Engineer: The surface this nanobody covers is a stretch of beta strands, the loops beside them and the C-terminal tail of an acyl-CoA thioesterase from a candidate division Zixibacteria bacterium.

The target is: MYELDINIKLHETDAAGVLFFGNYFKLAHDTYEQYMQSIGFDFRYIIDKASYLILIVHAESDFHKPVYVGDAVRVTMSVEKIRHTSFELVYYVSHKNSQQEGNHFQSLPEGEYNVATVKTVHVVVDKESGKPTSLPDQLKAELEKLIQPA

The starting nanobody is: QVQLVESGGGVVQTGDSLMLSCTVSGHTSSTYVTGWFRQTPRKQREFVAAINWSGSSTIYGNSVKGRFTVSRDNAKNMVYLRMNSLKPEDTAVYFCAVKPFSSVLTPYPIAYGYWGQGTQVTVSS

Predicted complex (target, then binder):
């Protein structure tokens, strides 16, 4: 899995200091962009030089517990599925369970708990034709390293 | 809101069998995985078993493989854990959990977004 640690900032929250639901997709995408850069597929290169684009064609989220301004969260990204022209990513946003603070899992053992789940579907598209095309071999090989075994 | 309620815990003897139930209610995604975890006071949560929505695929933790069976009845919104040949080391609080919008089984607790309150199982020697 690929991980990114994030502190929730005031401007990401609503008037009650709760992380605004739309910003979960931003946290997920920031993690995805950092991962892609780390494997040599940065988006400046894709936009300027590659013969393909990678488009997000579906996104969904469940919000299990609220997240507040100042919370330290971890976004954990894994590959749910790889197809010929597409792949699916899943992101777990987690917060450490604490007995002292606004802990979201007080009745459960201490530990890190998933507070939101995000899923995105990505399609590789040929820039010239606008049609779906196969994943680049190197990208597919790197994504395969993040598949959870059955 | 998704709610999970475990039942069927209790005190049993070494070698006994016991069945736990998990009722899953509320709004859920159309496809999800249900998992069983257990916790003793001084250890991390241990993965026990998971089952996909259709019931066609299951995985088990190494310590329970061959002794425990996970199953489901979607008409009743129930997931079951049958525990056979119980040992003192099976003593723990057992939790059911849901991993939303997925059919991919995983032993990792972080993948599960909804948790029950737990039910105690105690196995006497």
């Amino acid at each position: 899995m690929y991980e990114l640690d994030i502190n929730i900032k005031l401007h990401e929250t609503d008037a009650a200091g709760v992380l605004f639901f739309g910003n979960y997709f931003k946290l997920a995408h920031d993690t995805y962009e950092q991962y892609m850069q780390s494997i040599g597929f940065d988006f400046r290169y894709i936009i300027d030089k590659a013969s393909y684009l990678i488009l997000i064609v579906h996104a969904e989220s469940d919000f299990h517990k609220p997240v507040y301004v100042g919370d330290a969260v971890r976004v954990t990204m894994s590959v749910e599925k790889i197809r010929h022209t597409s792949f699916e990513l899943v992101y777990y946003v987690s917060h450490k369970n604490s007995q002292q603070e606004g802990n979201h899992f007080q009745s459960l053992p201490e530990g890190e708990y998933n507070v939101a789940t995000v899923k995105t579907v990505h399609v590789v598209v040929d820039k010239e034709s606008g049609k779906p095309t196969s994943l680049p071999d190197q990208l597919k090989a790197e994504l395969e390293k993040l598949i959870q075994p059955a | 809101q998704v709610q999970l309620v475990e039942s069927g815990g209790g005190v049993v003897q070494t070698g006994d069998s016991l069945m736990l139930s998990c009722t899953v209610s509320g709004h859920t995604s159309s496809t999800y995985v249900t998992g069983w975890f257990r916790q003793t006071p001084r250890k991390q949560r241990e993965f026990v078993a998971a089952i996909n929505w259709s019931g066609s695929s299951t995985i088990y933790g190494n310590s329970v493989k061959g002794r425990f069976t996970v199953s489901r009845d979607n008409a009743k919104n129930m997931v079951y854990l049958r525990m056979n040949s119980l040992k003192p080391e099976d003593t723990a609080v057992y939790f059911c959990a849901v991993k939303p919008f997925s059919s991919v089984l995983t032993p990792y607790p972080i993948a599960y977004g909804y948790w029950g309150q737990g039910t105690q199982v105690t196995v006497s020697s």

Analyst: CDR3 makes most of the contact, while the binder's framework meets the target loop around L108 and P109. Numbering is sequential along each chain, without an antibody scheme. Structures and outcomes alike are computed predictions, with nothing measured in a lab.

Engineer: Should F101L+G113F, in CDR3, be avoided?

Analyst: Yes, predicted binding drops sharply. Binder F101 originally lies against target E60, S61, D62, T117 and K119, while G113 grazes target H64 and N114. The mutant cannot be placed reliably. Losing the broad ring or crowding the glycine's site could each be responsible.

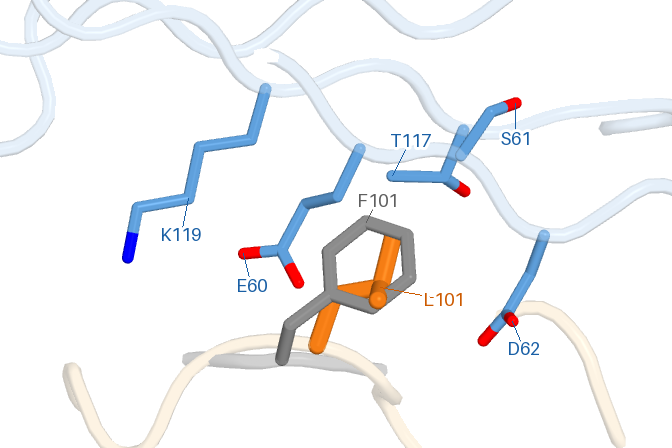
F101L is shown with target E60, S61, D62, T117 and K119, with the old side chain gray, the new one orange and target residues blue. Dashes in these pictures mark polar contacts in a single prediction; a bond that most other predictions lack is treated as absent in the text.

Engineer: Predict the consequence of P100G+I110F for target engagement.

Analyst: Probably weaker engagement. In the starting CDR3, P100 rests on target D62 and T117, and I110 nestles among target Y92, S94, E112 and Y113, with a backbone hydrogen bond to N114. No dependable pose emerges for the mutant. Glycine may loosen the loop, or phenylalanine may fit poorly.

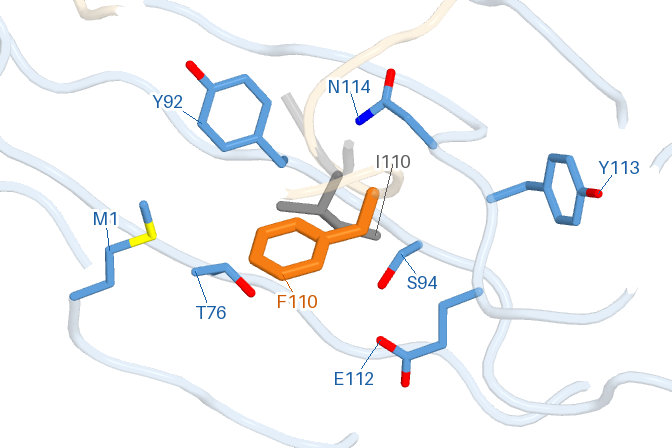
I110F is shown with target residues including Y92, S94, E112, Y113 and N114.

Engineer: Does I110R+G113D favour binding or disfavour it?

Analyst: The prediction strongly disfavours it. Both replacements put a charge near target N114, one in place of a hydrophobic contact and one where there was no side chain. The new contacts are uncertain, and this pair alone cannot separate the two effects.

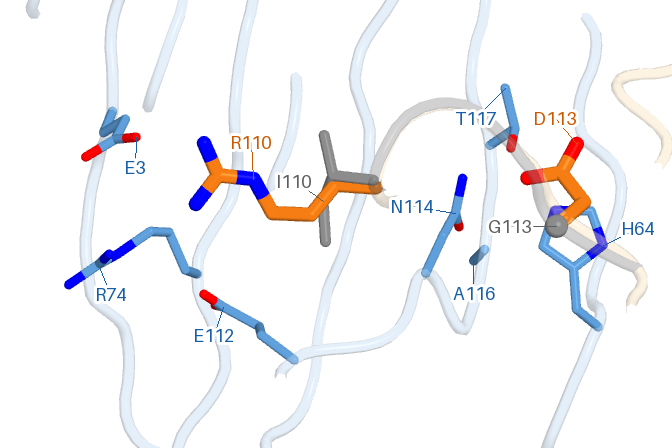
I110R+G113D is laid onto the earlier design's pose, near target residues including E3, H64, R74, E112 and N114.

Engineer: How does L105E stack up against the best design so far?

Analyst: Behind it in predicted binding, so the starting design stays. CDR3 residue L105 only brushes target P149 and A150, and the mutant has no trustworthy pose, so contacts explain little. A negative charge might be unwelcome near the target's C-terminus.

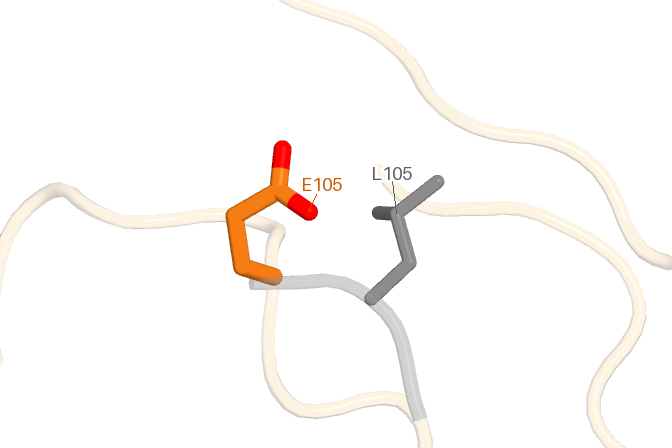
L105E is shown with no target residue close enough to draw.

Engineer: Should V104N be avoided?

Analyst: No, it boosts predicted binding and is carried forward. Valine at this CDR3 position simply leans on target E80. Asparagine keeps that contact and adds a hydrogen bond to E80's backbone, plausibly satisfying an exposed polar group on the strand. The gain comes although binder Y108 loses contact with target Q148, and binder Q117 its hydrogen bond to target S107.

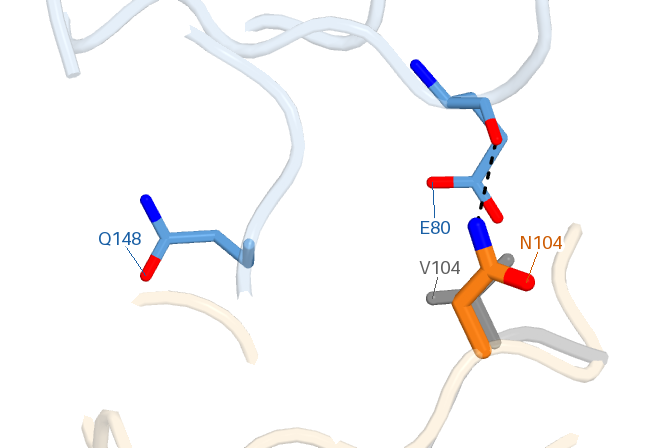
V104N is shown with target E80 and Q148.

Engineer: What do you predict Y112L does to target engagement?

Analyst: Probably much weaker engagement. The binder's Y112 hardly meets the target, just skimming N114, yet with leucine the complex has no reliable arrangement. That slight contact doesn't explain the loss; the ring may instead support the shape of CDR3.

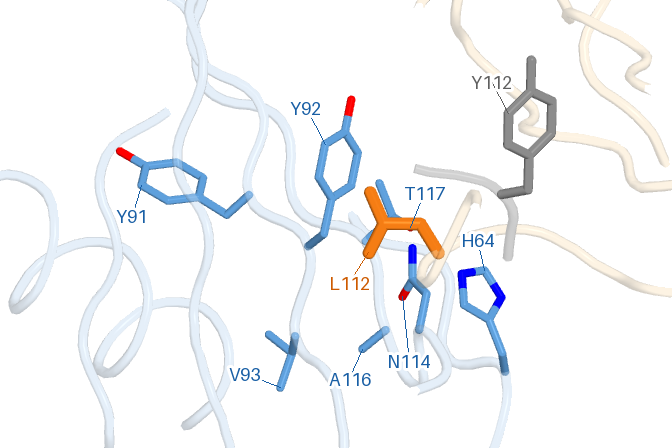
Y112L is laid onto the earlier design's pose, near target residues including H64, Y92, N114 and T117.

Engineer: Does I110R on its own favour binding or disfavour it?

Analyst: Neither, the prediction suggests, so isoleucine stays. Arginine trades the hydrophobic packing for salt bridges with target E3 and E112, keeps the backbone bond to N114, and sits near the like-charged R74. Elsewhere, binder S103 and L105 gain contacts while I59, Y114 and W115 lose some, so the effects may cancel. This points to G113D as the likelier problem in the earlier pair, though that mutant lacked V104N.

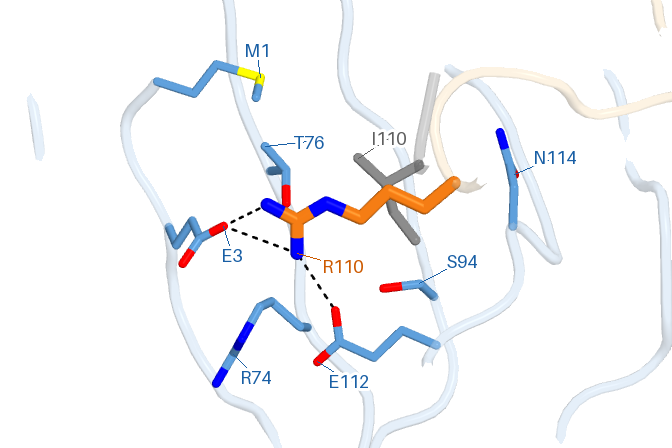
I110R is shown with target residues including E3, R74, E112 and N114.

Engineer: How does Y114A compare with the best design so far?

Analyst: It falls behind in predicted binding. The binder's Y114, at the end of CDR3, both presses against and hydrogen-bonds to target D62 and H64. Alanine makes no lasting contact, presumably because it lacks the ring's reach and the hydroxyl.

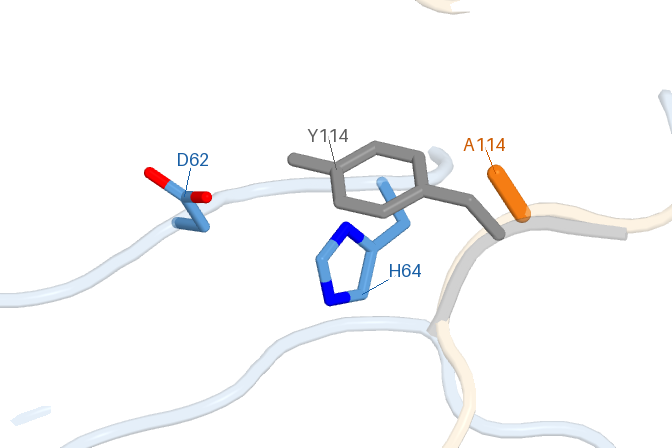
Y114A is shown with target D62 and H64.

Engineer: Should G113L be avoided?

Analyst: Yes, modelled binding falls steeply. The binder's glycine makes only glancing contact with target H64 and N114, and the leucine mutant has no settled pose. This replacement isolates the position, suggesting that it needs glycine's small size or its freedom to adopt unusual backbone angles.

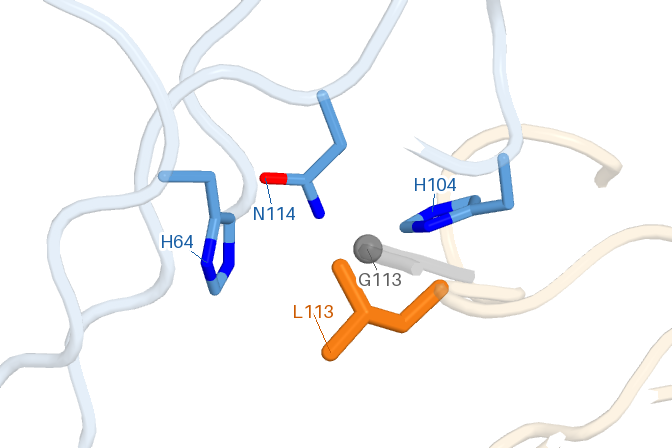
G113L is shown with target H64, H104 and N114.

Engineer: Predict the consequence of K99R for engagement.

Analyst: Probably weaker engagement. K99, near the start of CDR3, forms a salt bridge with target E80. Arginine keeps it and adds a hydrogen bond to target Y92, so the contacts don't explain the decline. An extra hydrogen bond need not improve a design.

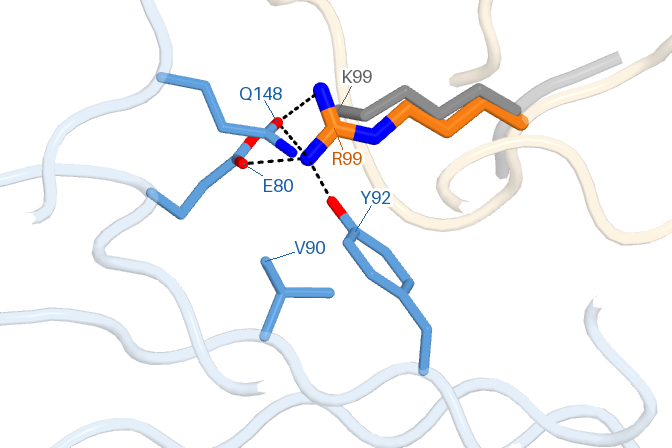
K99R is shown with target E80, V90, Y92 and Q148.

Engineer: Does I110H favour binding or disfavour it?

Analyst: It is predicted to disfavour it heavily. Isoleucine's fit against target Y92, S94, E112 and Y113 gives way to an uncertain pose. A rigid, polar ring may offer neither isoleucine's packing nor arginine's flexible reach to the target's acidic residues.

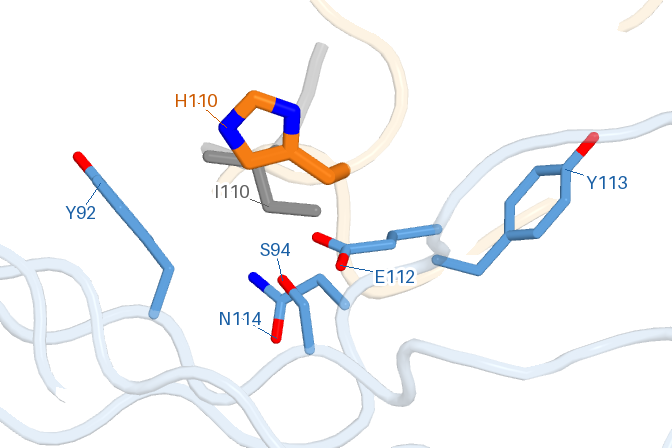
I110H is shown with target Y92, S94, E112, Y113 and N114.

Engineer: How does F101M stack up against the best design so far?

Analyst: Roughly level in predicted binding, and phenylalanine stays. Methionine still covers target E60, S61, D62 and T117, with a backbone hydrogen bond to K119 in place of packing there. Binder P100 shifts from target T117 to H64. A long, nonpolar side chain can apparently stand in for the ring.

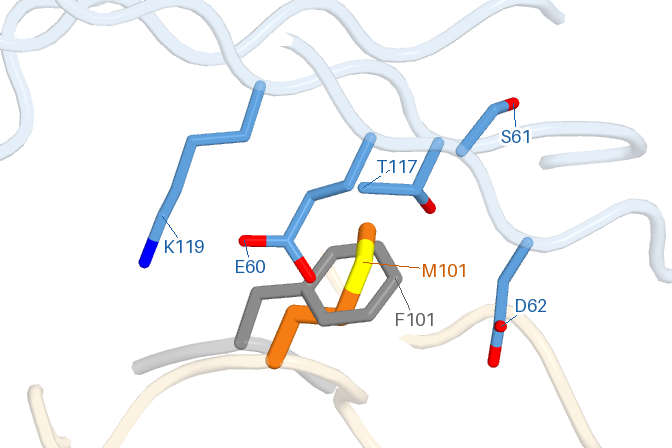
F101M is shown with target E60, S61, D62, T117 and K119.

Engineer: Should T106A be avoided?

Analyst: Not necessarily; it's predicted to be neutral, though it isn't kept. This CDR3 threonine only grazes target Q148, and alanine has no consistent contact, so little seems to be at stake. Binder I110 meanwhile exchanges contact with target Y113 for T76.

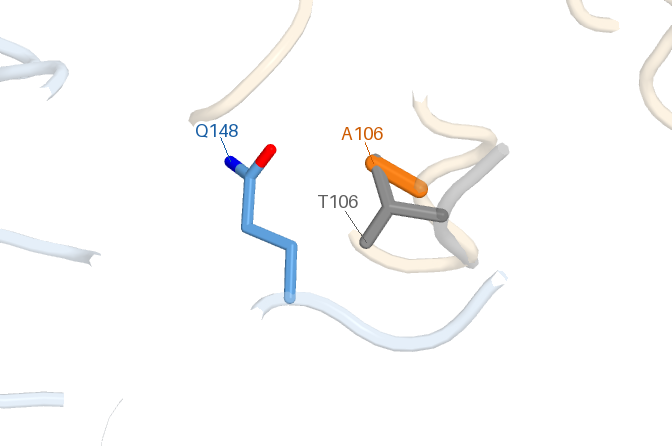
T106A is shown with target Q148.

Engineer: What is the expected consequence of K99R+F101Y for engagement?

Analyst: Probably far weaker engagement. The replacements alter both the salt bridge partner of target E80 and the ring lying across target E60 to D62, and the mutant cannot be positioned with confidence. K99R is already unfavourable alone. Tyrosine's hydroxyl may add to the cost, but no mutant isolates it.

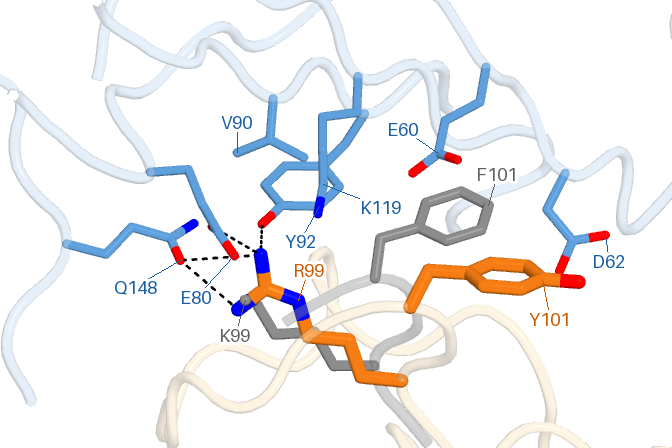
K99R+F101Y is shown with target residues including E60, D62, E80, Y92 and K119.

Engineer: Does L105P favour binding or disfavour it?

Analyst: It favours predicted binding, and joins V104N in the best design so far. Leucine lightly touches target P149 and A150, while proline holds no steady contact, so direct contacts don't account for the gain. Proline restricts the backbone and may hold CDR3 in a suitable shape.

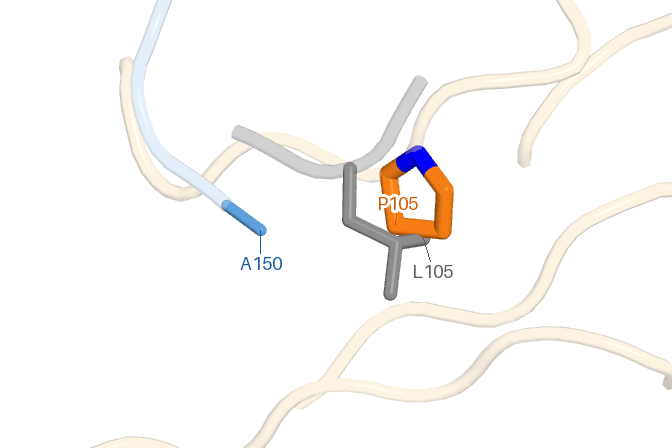
L105P is shown with target A150.

Engineer: How does T106G+Y108N fare against that design?

Analyst: Ahead of it in predicted binding, and both are kept. Going in, binder T106 now hydrogen-bonds to target Q148, and binder Y108 lies on target M1 and Q148. Afterwards, G106 skims target P149 and A150, while binder N108 and A111 rest on A150. Binder I59 loses target A150, and I110 loses target Y92. Smaller side chains may let CDR3 settle around the tail, but neither replacement can be credited alone.

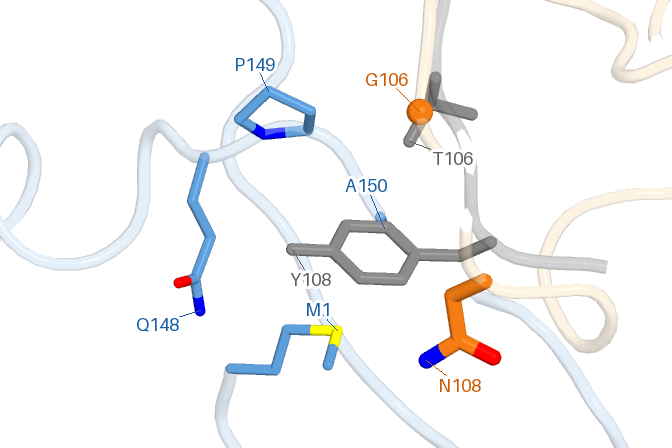
T106G+Y108N is shown with target M1, Q148, P149 and A150.

Engineer: Should K99R+A111P be avoided?

Analyst: Yes, predicted binding drops a long way, and neither is kept. Binder K99 by now hydrogen-bonds to the backbone of target A150, whereas arginine lies against Q148. Proline keeps A111's contact with target Y92 and gains a backbone bond to N114, but loses A150, as does binder N108. Binder P100 gains target D62. Letting go of A150 may explain the drop, though proline's share is unknown.

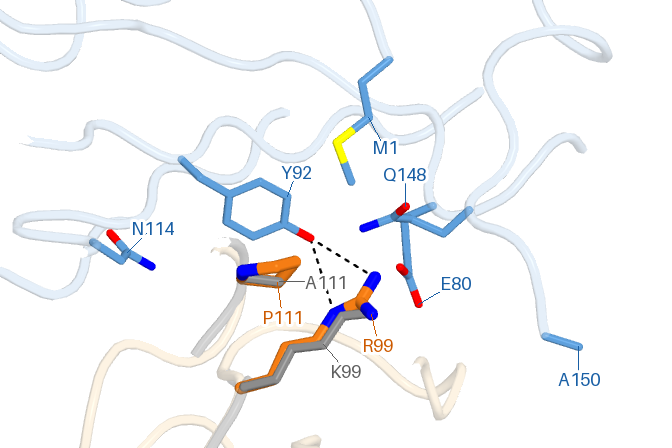
K99R+A111P is shown with target residues including Y92, N114, Q148 and A150.

Engineer: Which design is best overall?

Analyst: The one carrying V104N+L105P+T106G+Y108N. Its predicted binding is far better than the starting design's, with moderate confidence in the modelled interface.

Its sequence is: QVQLVESGGGVVQTGDSLMLSCTVSGHTSSTYVTGWFRQTPRKQREFVAAINWSGSSTIYGNSVKGRFTVSRDNAKNMVYLRMNSLKPEDTAVYFCAVKPFSSNPGPNPIAYGYWGQGTQVTVSS

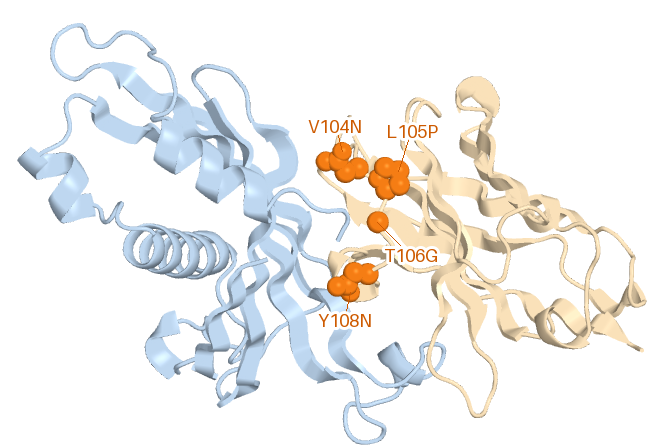
The whole final complex is shown with the target pale blue, the binder pale orange and the side chains that differ from the start as orange spheres.

Engineer: What does this target want from a binder?

Analyst: Along the strands, the predictions favour a large nonpolar side chain at binder position 101, phenylalanine or methionine, and tyrosine at 114 against target D62 and H64. Position 110 takes isoleucine for packing or, about equally, arginine for salt bridges. Target E80 suits hydrogen-bonding partners, supplied by binder S102, the backbone of S103 and N104. Framework Q39, R45, F95 and W115 cover target L108 and P109, though no mutant tests them.

Near the target's tail, the predictions favour proline at binder position 105 and, as a pair, glycine at 106 with asparagine at 108, while K99 and A111 meet target A150. They argue against arginine at 99, glutamate at 105, histidine at 110 and alanine at 114. They also favour keeping the binder's Y112 and G113: both scarcely touch the target, yet leucine at either carries a large predicted cost.